# Designing a minibinder for a helix-turn-helix regulator

The target is a helix-turn-helix transcriptional regulator from Actinomycetes.

Target sequence: MAPENACPIAPVVDIVFSRWTTPILWALNEYGRLRFVELERRIATITPKVLTQRLRALERDGLVVRSYYAEVPPRVEYEISDLGRSLAPLFAAISEWSVNLDKVEKARHDYDTKKRGRAPRA

Starting binder: MSMKERLERKIDLLHDLYVELKALARQKFDRGRMSEAEYEAASDQIEAFFTRLIVIEDILDRGQLPDEEVMRKLNRLQADMERLIAELRQ

Predicted starting complex, target first:
Amino acid sequence: MAPENACPIAPVVDIVFSRWTTPILWALNEYGRLRFVELERRIATITPKVLTQRLRALERDGLVVRSYYAEVPPRVEYEISDLGRSLAPLFAAISEWSVNLDKVEKARHDYDTKKRGRAPRA
Amino acid sequence: MSMKERLERKIDLLHDLYVELKALARQKFDRGRMSEAEYEAASDQIEAFFTRLIVIEDILDRGQLPDEEVMRKLNRLQADMERLIAELRQ
């Protein structure tokens, strides 16, 4: 990490843009309180180990609330916190930016097309 | 190897056993060797094992019990999971 003159949003990036944070928070916001296995089914390709690690991190950061029910068998459920829900405008802004994906594709094409006229590579 | 490293490896193993249990139950059901009711019962039991693991990991994370006692809880859970694995392989 850079020193104190670093990008002011860098600590937020570590919280918000870790690989599984958005899918987990989206699922909990969309479907409400979920058991582990229900969340696991909704997030393609996540392993139980990674999901457990991410849920603990999100709980530690205050974005997810875990509820324990001492029944037989015991039950654990997860829900998005008020703090977690406050990220919704950020995710909405990212989604709105996605209209620019055609411009990204064009820029990639233009870049790759300019390379066709250059000296050969190895 | 530190006790902390041994606990982490045990927890990783139990996550792997959970994945194996789900796969075994699903395969047995798909091959017609379990009724729907038996599959639902196995699935509930597998979920209960994983919930116990979550609780034990929480106990460890919060420092609520000595590490040796946490290891004993993990070993008991492992034995229960391995018993179901053996049953499902029959």
């Amino acid at each position: 990490m850079a020193p104190e003159n670093a990008c002011p949003i860098a600590p937020v990036v570590d919280i918000v843009f870790s690989r599984w944070t958005t899918p987990i928070l989206w699922a909990l916001n969309e479907y409400g309180r979920l058991r582990f296995v229900e969340l696991e089914r909704r997030i393609a390709t996540i392993t139980p180990k990674v999901l457990t690690q991410r849920l603990r991190a999100l709980e530690r950061d205050g974005l997810v609330v875990r509820s324990y029910y001492a029944e037989v068998p015991p039950r654990v459920e997860y829900e998005i916190s008020d703090l977690g829900r406050s990220l919704a405008p950020l995710f909405a802004a990212i989604s709105e930016w996605s209209v620019n994906l055609d411009k990204v594709e064009k820029a990639r094409h233009d870049y790759d097309t300019k390379k066709r006229g250059r000296a050969p590579r190895a | 190897m530190s006790m902390k490293e041994r606990l982490e490896r045990k927890i990783d193993l139990l996550h792997d056993l959970y994945v194996e249990l789900k796969a075994l139950a699903r395969q047995k059901f798909d091959r017609g060797r379990m009724s729907e009711a038996e599959y639902e019962a196995a699935s509930d039991q597998i979920e209960a094992f994983f919930t116990r693991l979550i609780v034990i990991e929480d106990i460890l994370d919060r420092g609520q019990l000595p590490d040796e006692e946490v290891m004993r809880k993990l070993n008991r859970l492992q034995a229960d999971m391995e018993r179901l694995i053996a049953e499902l392989r029959q």

All structures and binding effects here are model predictions, and experiments might show something different.

## 1. K22E

The starting design is the first baseline, and its K22, in helix 1, forms a salt bridge with the target's E40. What happens when K22E reverses the charge?

The variant is predicted to bind far more weakly and has no reliable pose. Two acids probably repel where opposite charges once paired.

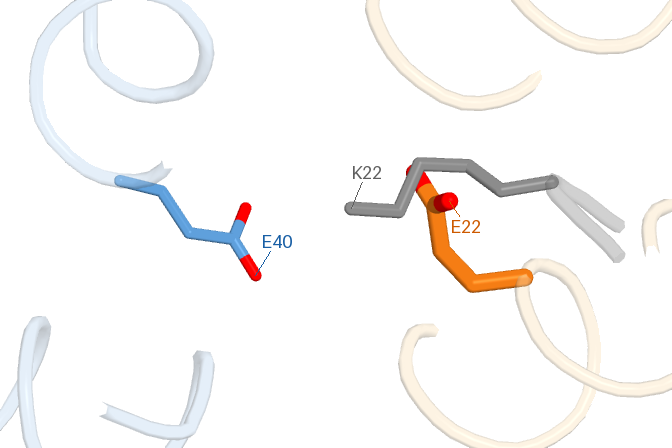
Binder replacement K22E beside target E40, with the old side chain gray, the new one orange and target residues blue. These views use one predicted model apiece and draw its polar contacts as dashes; the description keeps to bonds found in a majority of the models.

## 2. H15F

Also in helix 1, the binder's H15 rests against target P48 and K49. How does the more hydrophobic ring of H15F fare?

Predicted binding is essentially unchanged. F15 keeps both neighbors and reaches target T52, while some helix 2 packing is lost, so gains and losses may cancel. The baseline keeps histidine.

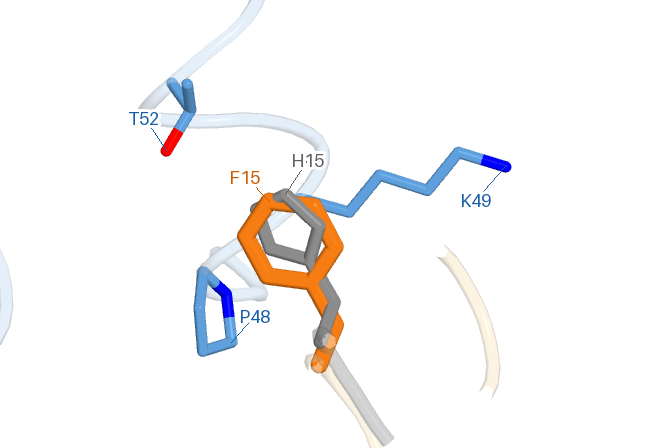
Binder replacement H15F with target P48, K49 and T52.

## 3. T51V

In helix 2, the binder's T51 lies against target P74, R75 and V76. What follows when T51V exchanges its hydroxyl for a methyl group?

The replacement is predicted to be harmless, but is not adopted. Valine touches the same residues, suggesting that the small, branched shape matters more here than the hydroxyl.

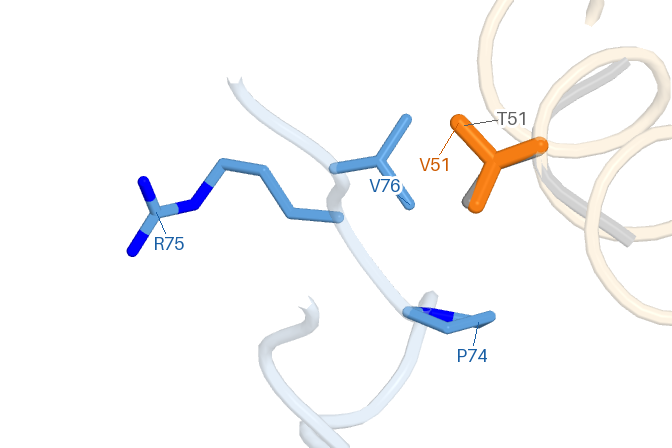
Binder replacement T51V with target P74, R75 and V76.

## 4. I54V and E57F

The binder's I54 contacts target F36 and V76, and its E57 pairs with target R56. What comes of combining the shorter I54V with the aromatic E57F?

This is a much poorer predicted binder, with no dependable pose. Valine may underfill a hydrophobic patch, or phenylalanine may crowd R56, but the pair cannot tell us which.

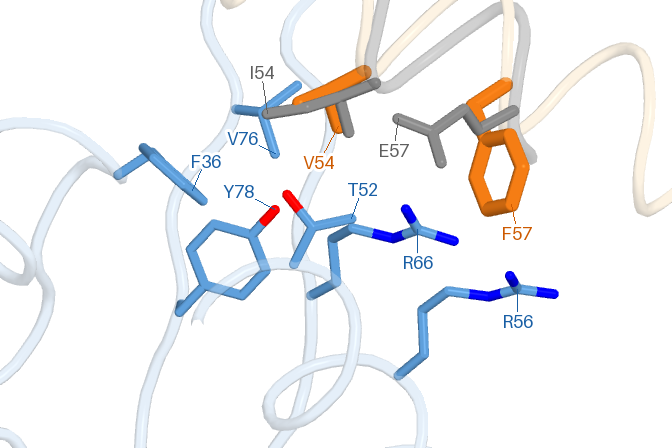
Binder replacements I54V and E57F with target F36, T52, R56, R66, V76 and Y78.

## 5. E57I

What if E57I alone replaces the binder glutamate that bridges to target R56?

Predicted binding is improved, and this variant becomes the baseline. I57 lies against R56, whose long side chain offers a partly nonpolar surface. Binder E8 now pairs with R56, D61 bridges to target R66, and D16 takes over target K49 from D12, although binder Y18 and E47 lose polar contacts.

Isoleucine plausibly adds packing while other acids satisfy the arginine's charge. Losing E57's salt bridge is therefore unlikely, by itself, to explain the previous variant.

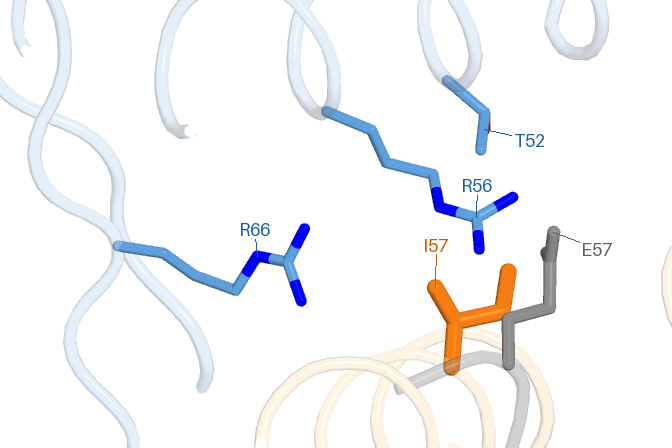
Binder replacement E57I with target T52, R56 and R66.

## 6. H15F with I57 present

In this baseline, binder H15 touches target P48, K49 and T52, and hydrogen bonds to T52. What does H15F do in this setting?

The variant is predicted to bind more weakly and is set aside. F15 retains the packing but cannot make the hydrogen bond. Binder E8 also loses target R56 and I54 loses target F36, while other polar contacts form. The cost may reflect this wider rearrangement as much as the missing bond.

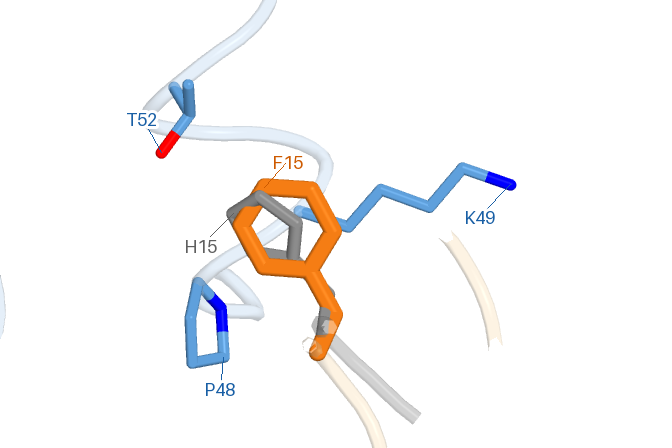
Binder replacement H15F with target P48, K49 and T52.

## 7. D12Y and H15W

The binder's D12 touches target K49, and its H15 sits against P48, K49 and T52. How does helix 1 respond to the large rings of D12Y and H15W?

Predicted binding is greatly reduced, and the binder docks differently. Y12 hydrogen bonds to the backbone of target E71 and touches P74, while W15 meets Y68, P74 and V76. One or both rings may be too bulky for the original site. New contacts need not mean a better design.

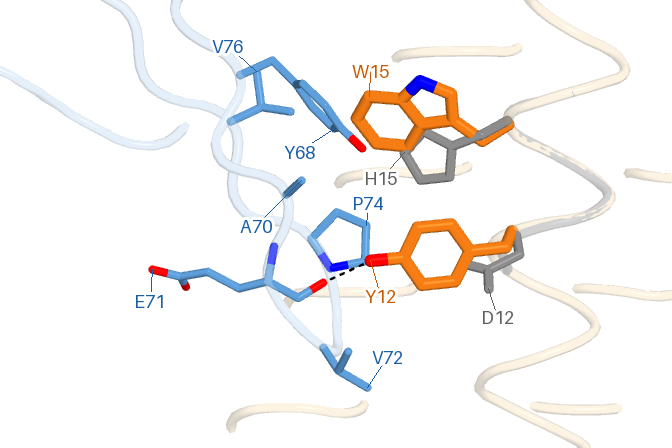
Binder replacements D12Y and H15W with target Y68, A70, E71, V72, P74 and V76, the old binder laid onto the new pose.

## 8. H15R

Arginine is long, charged and able to donate hydrogen bonds. What does H15R do where the binder's histidine meets target P48, K49 and T52?

It is predicted to be very harmful, leaving no convincing pose. A positive charge is probably unwelcome near target K49 and R56, a problem that neither phenylalanine nor a neutral histidine poses.

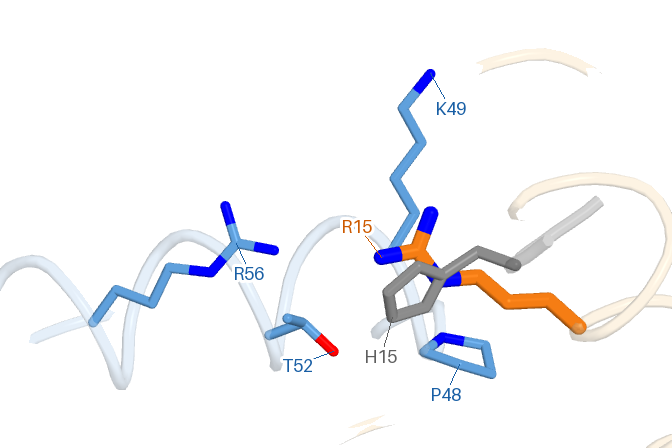
Binder replacement H15R with target P48, K49, T52 and R56.

## 9. D44S

The binder's D44, in helix 2, has no lasting contact with the target. Does removing its charge through D44S matter?

Predicted binding stays about level, and the baseline stands. Serine makes no consistent contact either, so this position seems to contribute little.

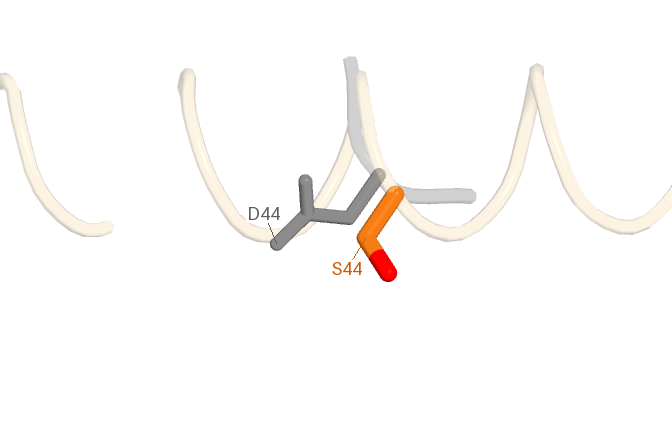
Binder replacement D44S, with no target residue near enough to draw.

## 10. D61N

Near the end of helix 2, binder D61 forms salt bridges with target R56 and R66. What is the effect of D61N, which keeps the size but drops the charge?

The variant is a far poorer predicted binder. The pose shifts and N61 merely rests against R56. The binder's E8 and D16 salt bridges disappear, as does I54's contact with target F36. The negative charge probably helps hold the binder in register on this basic surface.

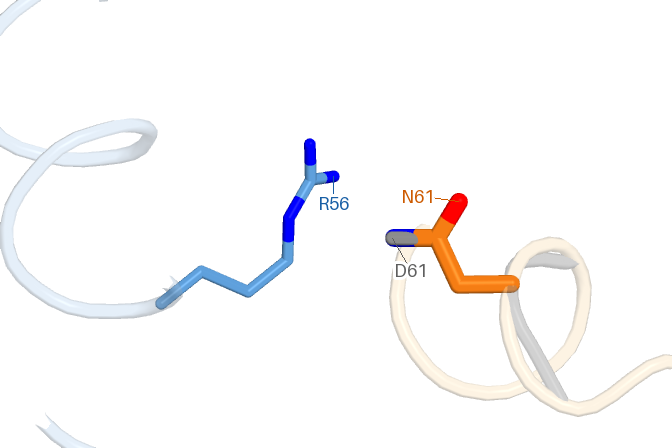
Binder replacement D61N with target R56, the old binder laid onto the new pose.

## 11. T51V and V55M

Here binder T51 touches target P74, and V55 touches target Y68. What do T51V and the longer, flexible V55M do together?

Predicted binding is about the same, so neither is kept. V51 reaches target Y68, P74, R75 and V76, and M55 stays on Y68. The extra packing may be offset as binder I54 leaves target F36, D61 loses target R66, and binder R62 approaches that like-charged arginine.

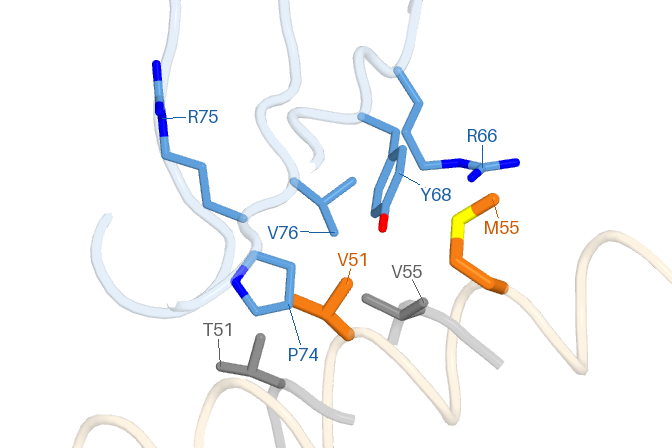
Binder replacements T51V and V55M with target R66, Y68, P74, R75 and V76.

## 12. E8R

Early in helix 1, the binder's E8 pairs with target R56. Where does the charge reversal E8R lead?

Predicted binding is sharply reduced, and no trustworthy pose emerges. The replacement removes an attraction and would bring two arginines together, and either effect could contribute.

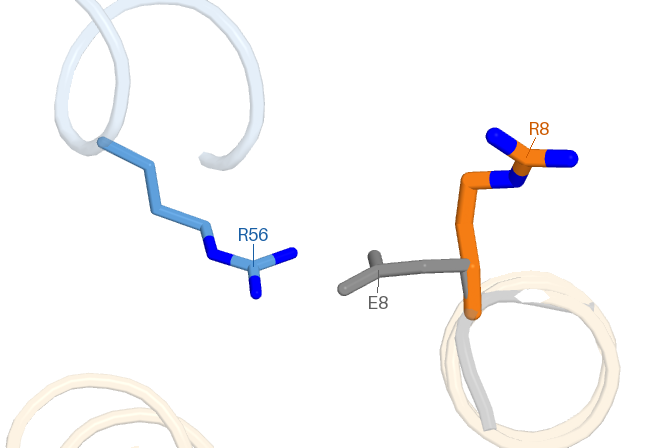
Binder replacement E8R with target R56, the variant laid onto the earlier design's pose.

## 13. L60V and R62G

At the interface's edge, binder L60 only grazes target R56, and R62 brushes target E59 and R66. How does trimming them with L60V and R62G turn out?

The pair is predicted to be harmful and is dropped. Neither new residue holds on to the target, and polar contacts elsewhere are both gained and lost, giving no clear explanation. Glycine and valine both favor helices less than the residues they replace, so the end of helix 2 may loosen.

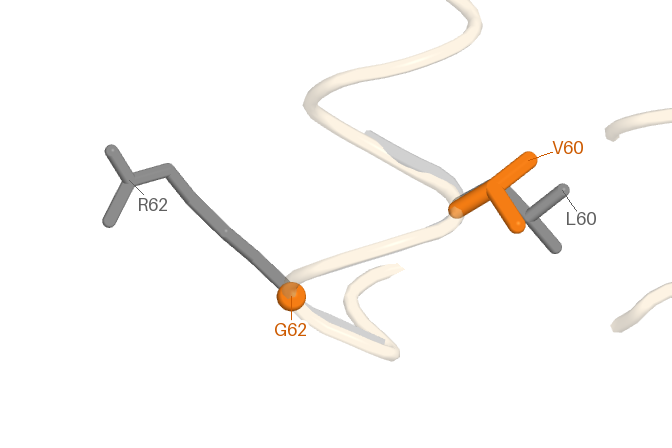
Binder replacements L60V and R62G, the old binder laid onto the new pose, with no target residue near enough to draw.

## 14. E8Q

Glutamine resembles glutamate but is neutral. What does E8Q do to a binder whose E8 bridges to target R56?

This variant is predicted to bind much more weakly, and Q8 makes no stable target contact. Taken with E8R, it suggests that the negative charge itself is valuable in this baseline, since the loss occurs even without added repulsion.

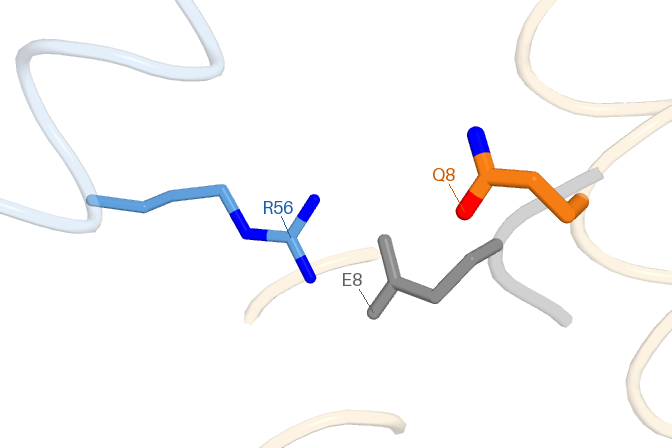
Binder replacement E8Q with target R56.

## 15. F50I and Q64A

The binder's F50, in helix 2, lies against target F36, while Q64, in a loop, has no regular target contact. What results from the smaller side chains of F50I and Q64A?

The variant is predicted to bind more tightly, and both replacements join E57I in the baseline. I50 still meets F36, and A64 remains free of steady contact. Binder Y18 now packs against and hydrogen bonds to target E40, D12 takes target K49 back from D16, and D61 loses target R66.

A smaller side chain at 50 may let helix 1 settle differently, but neither replacement is tested alone, so the credit cannot be assigned.

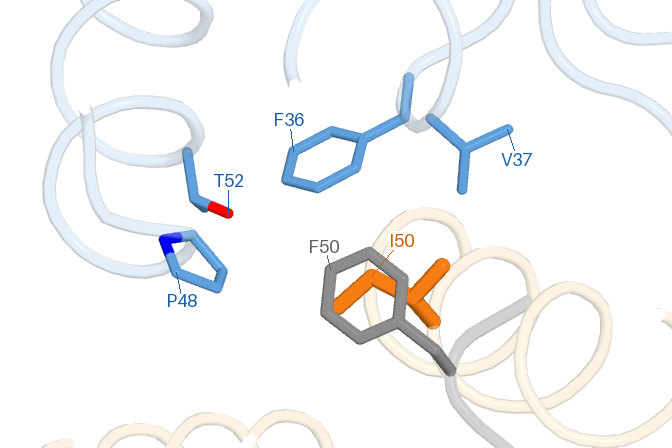
Binder replacement F50I with target F36, V37, P48 and T52.

## 16. H15F with I50, I57 and A64 present

Binder H15 still contacts target P48, K49 and T52, with a hydrogen bond to T52. How does H15F behave on this baseline?

This time it is predicted to be harmless, though histidine stays. F15 keeps the packing, binder R62 gains a salt bridge with target E59, and E8 loses its bridge to target R56. The T52 hydrogen bond thus appears dispensable here, and the effect of phenylalanine seems to depend on the surrounding design.

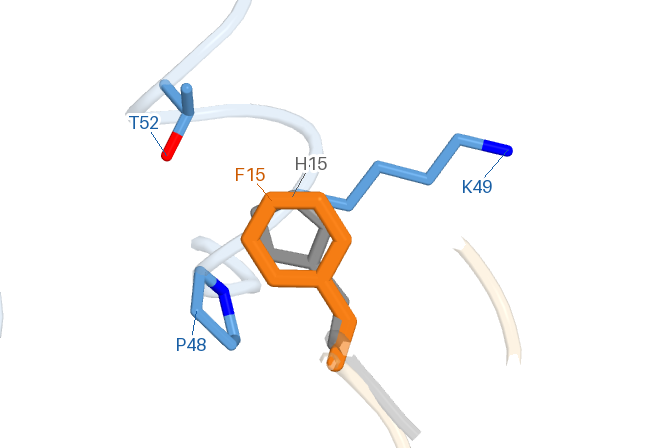
Binder replacement H15F with target P48, K49 and T52.

## 17. E47F and D58Y

Binder E47 pairs with target R35 and touches V37, while D58 pairs with target R66 but lies near the like-charged E59. What happens when E47F and D58Y trade both acids for rings?

The result is a poorer predicted binder and is not kept. F47 touches V37 and Y58 rests on R66 and Y68, but both salt bridges are gone, and binder T51 loses target R75 and V76. The new packing probably fails to repay these losses, though either replacement could be responsible.

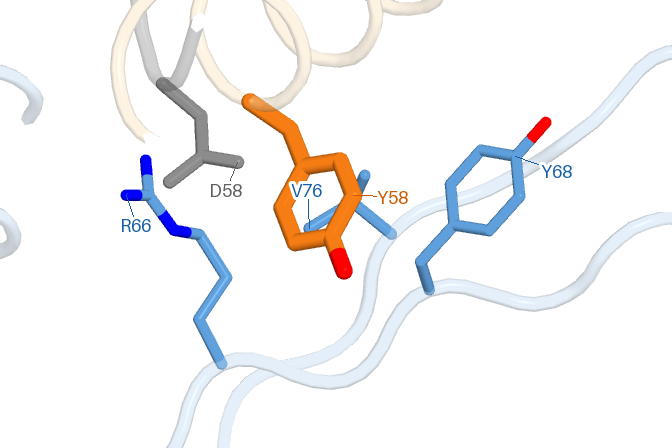
Binder replacement D58Y with target R66, Y68 and V76.

## 18. S43A and V55M

In helix 2, binder S43 has no persistent target contact, and V55 leans on target Y68. What do S43A and V55M bring?

Predicted binding is effectively unchanged, and so is the baseline. A43 makes no lasting contact and M55 remains on Y68, which seems to accept either hydrophobic partner. Nearby binder residues gain packing on target Y68, P73 and P74, perhaps balanced by E8 losing target R56 and T51 losing target V76.

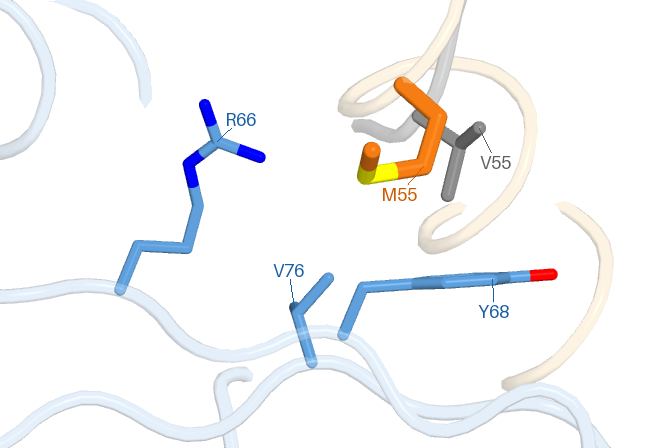
Binder replacement V55M with target R66, Y68 and V76.

## 19. Q27E

The binder's Q27, in helix 1, does not consistently touch the target. Does the negative charge added by Q27E make a difference?

The replacement is predicted to be neutral and is not retained. E27 finds no steady partner, which suggests that an acid needs a nearby positive group to help.

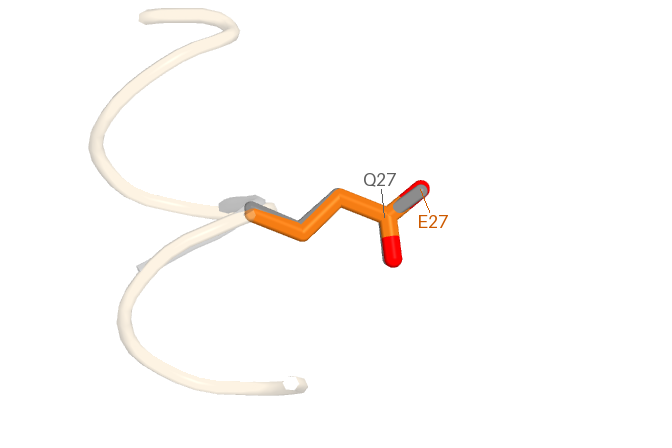
Binder replacement Q27E, with no target residue near enough to draw.

## The final design

The best design overall is variant 15, carrying F50I, E57I and Q64A. It is a far better predicted binder than the start, and its interface is modelled with confidence.

Final binder: MSMKERLERKIDLLHDLYVELKALARQKFDRGRMSEAEYEAASDQIEAFITRLIVIIDILDRGALPDEEVMRKLNRLQADMERLIAELRQ

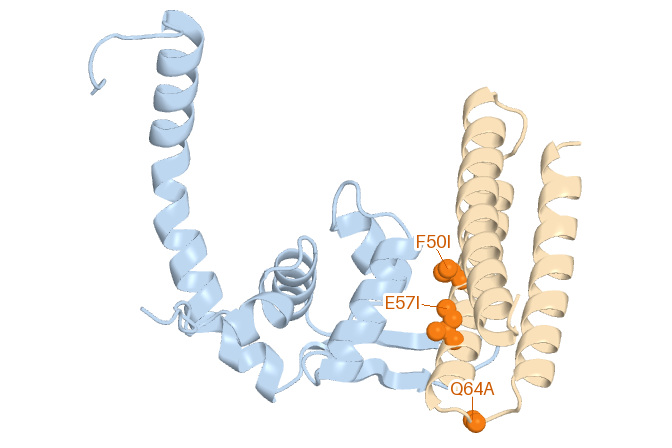
The final complex, with the target pale blue, the binder pale orange and side chains that differ from the start as orange spheres.

## What this target wants

The predictions favor acids facing the target's basic residues. The clearest cases are binder E8 and D61, both paired with target R56. Even neutral amides are costly at those positions, although some variants lose E8's modelled bridge without penalty. Binder D12, E47 and D58 pair with target K49, R35 and R66, respectively, but are never tested singly. Opposite the target's acidic E40, the predictions favor keeping binder K22, with Y18 supplying a hydrogen bond.

For packing, they favor medium-sized hydrophobic side chains: binder I50 and I54 on target F36, V19 on P48, and I57 against R56 with acids close by. Binder position 51 accepts threonine or valine against target P74 to V76, and position 55 accepts valine or methionine against Y68. At position 15, histidine suits the surface formed by target P48, K49 and T52, and phenylalanine at best matches it.

The predictions argue against reversing or neutralizing the key charges and against arginine at binder position 15. More tentatively, since these come in pairs, they disfavor large rings at 12 and 15 or at 47 and 58, valine at 54 with phenylalanine at 57, and valine at 60 with glycine at 62. The replacements tried at 27 and 44, which lack steady target contacts, leave predicted binding about where it was.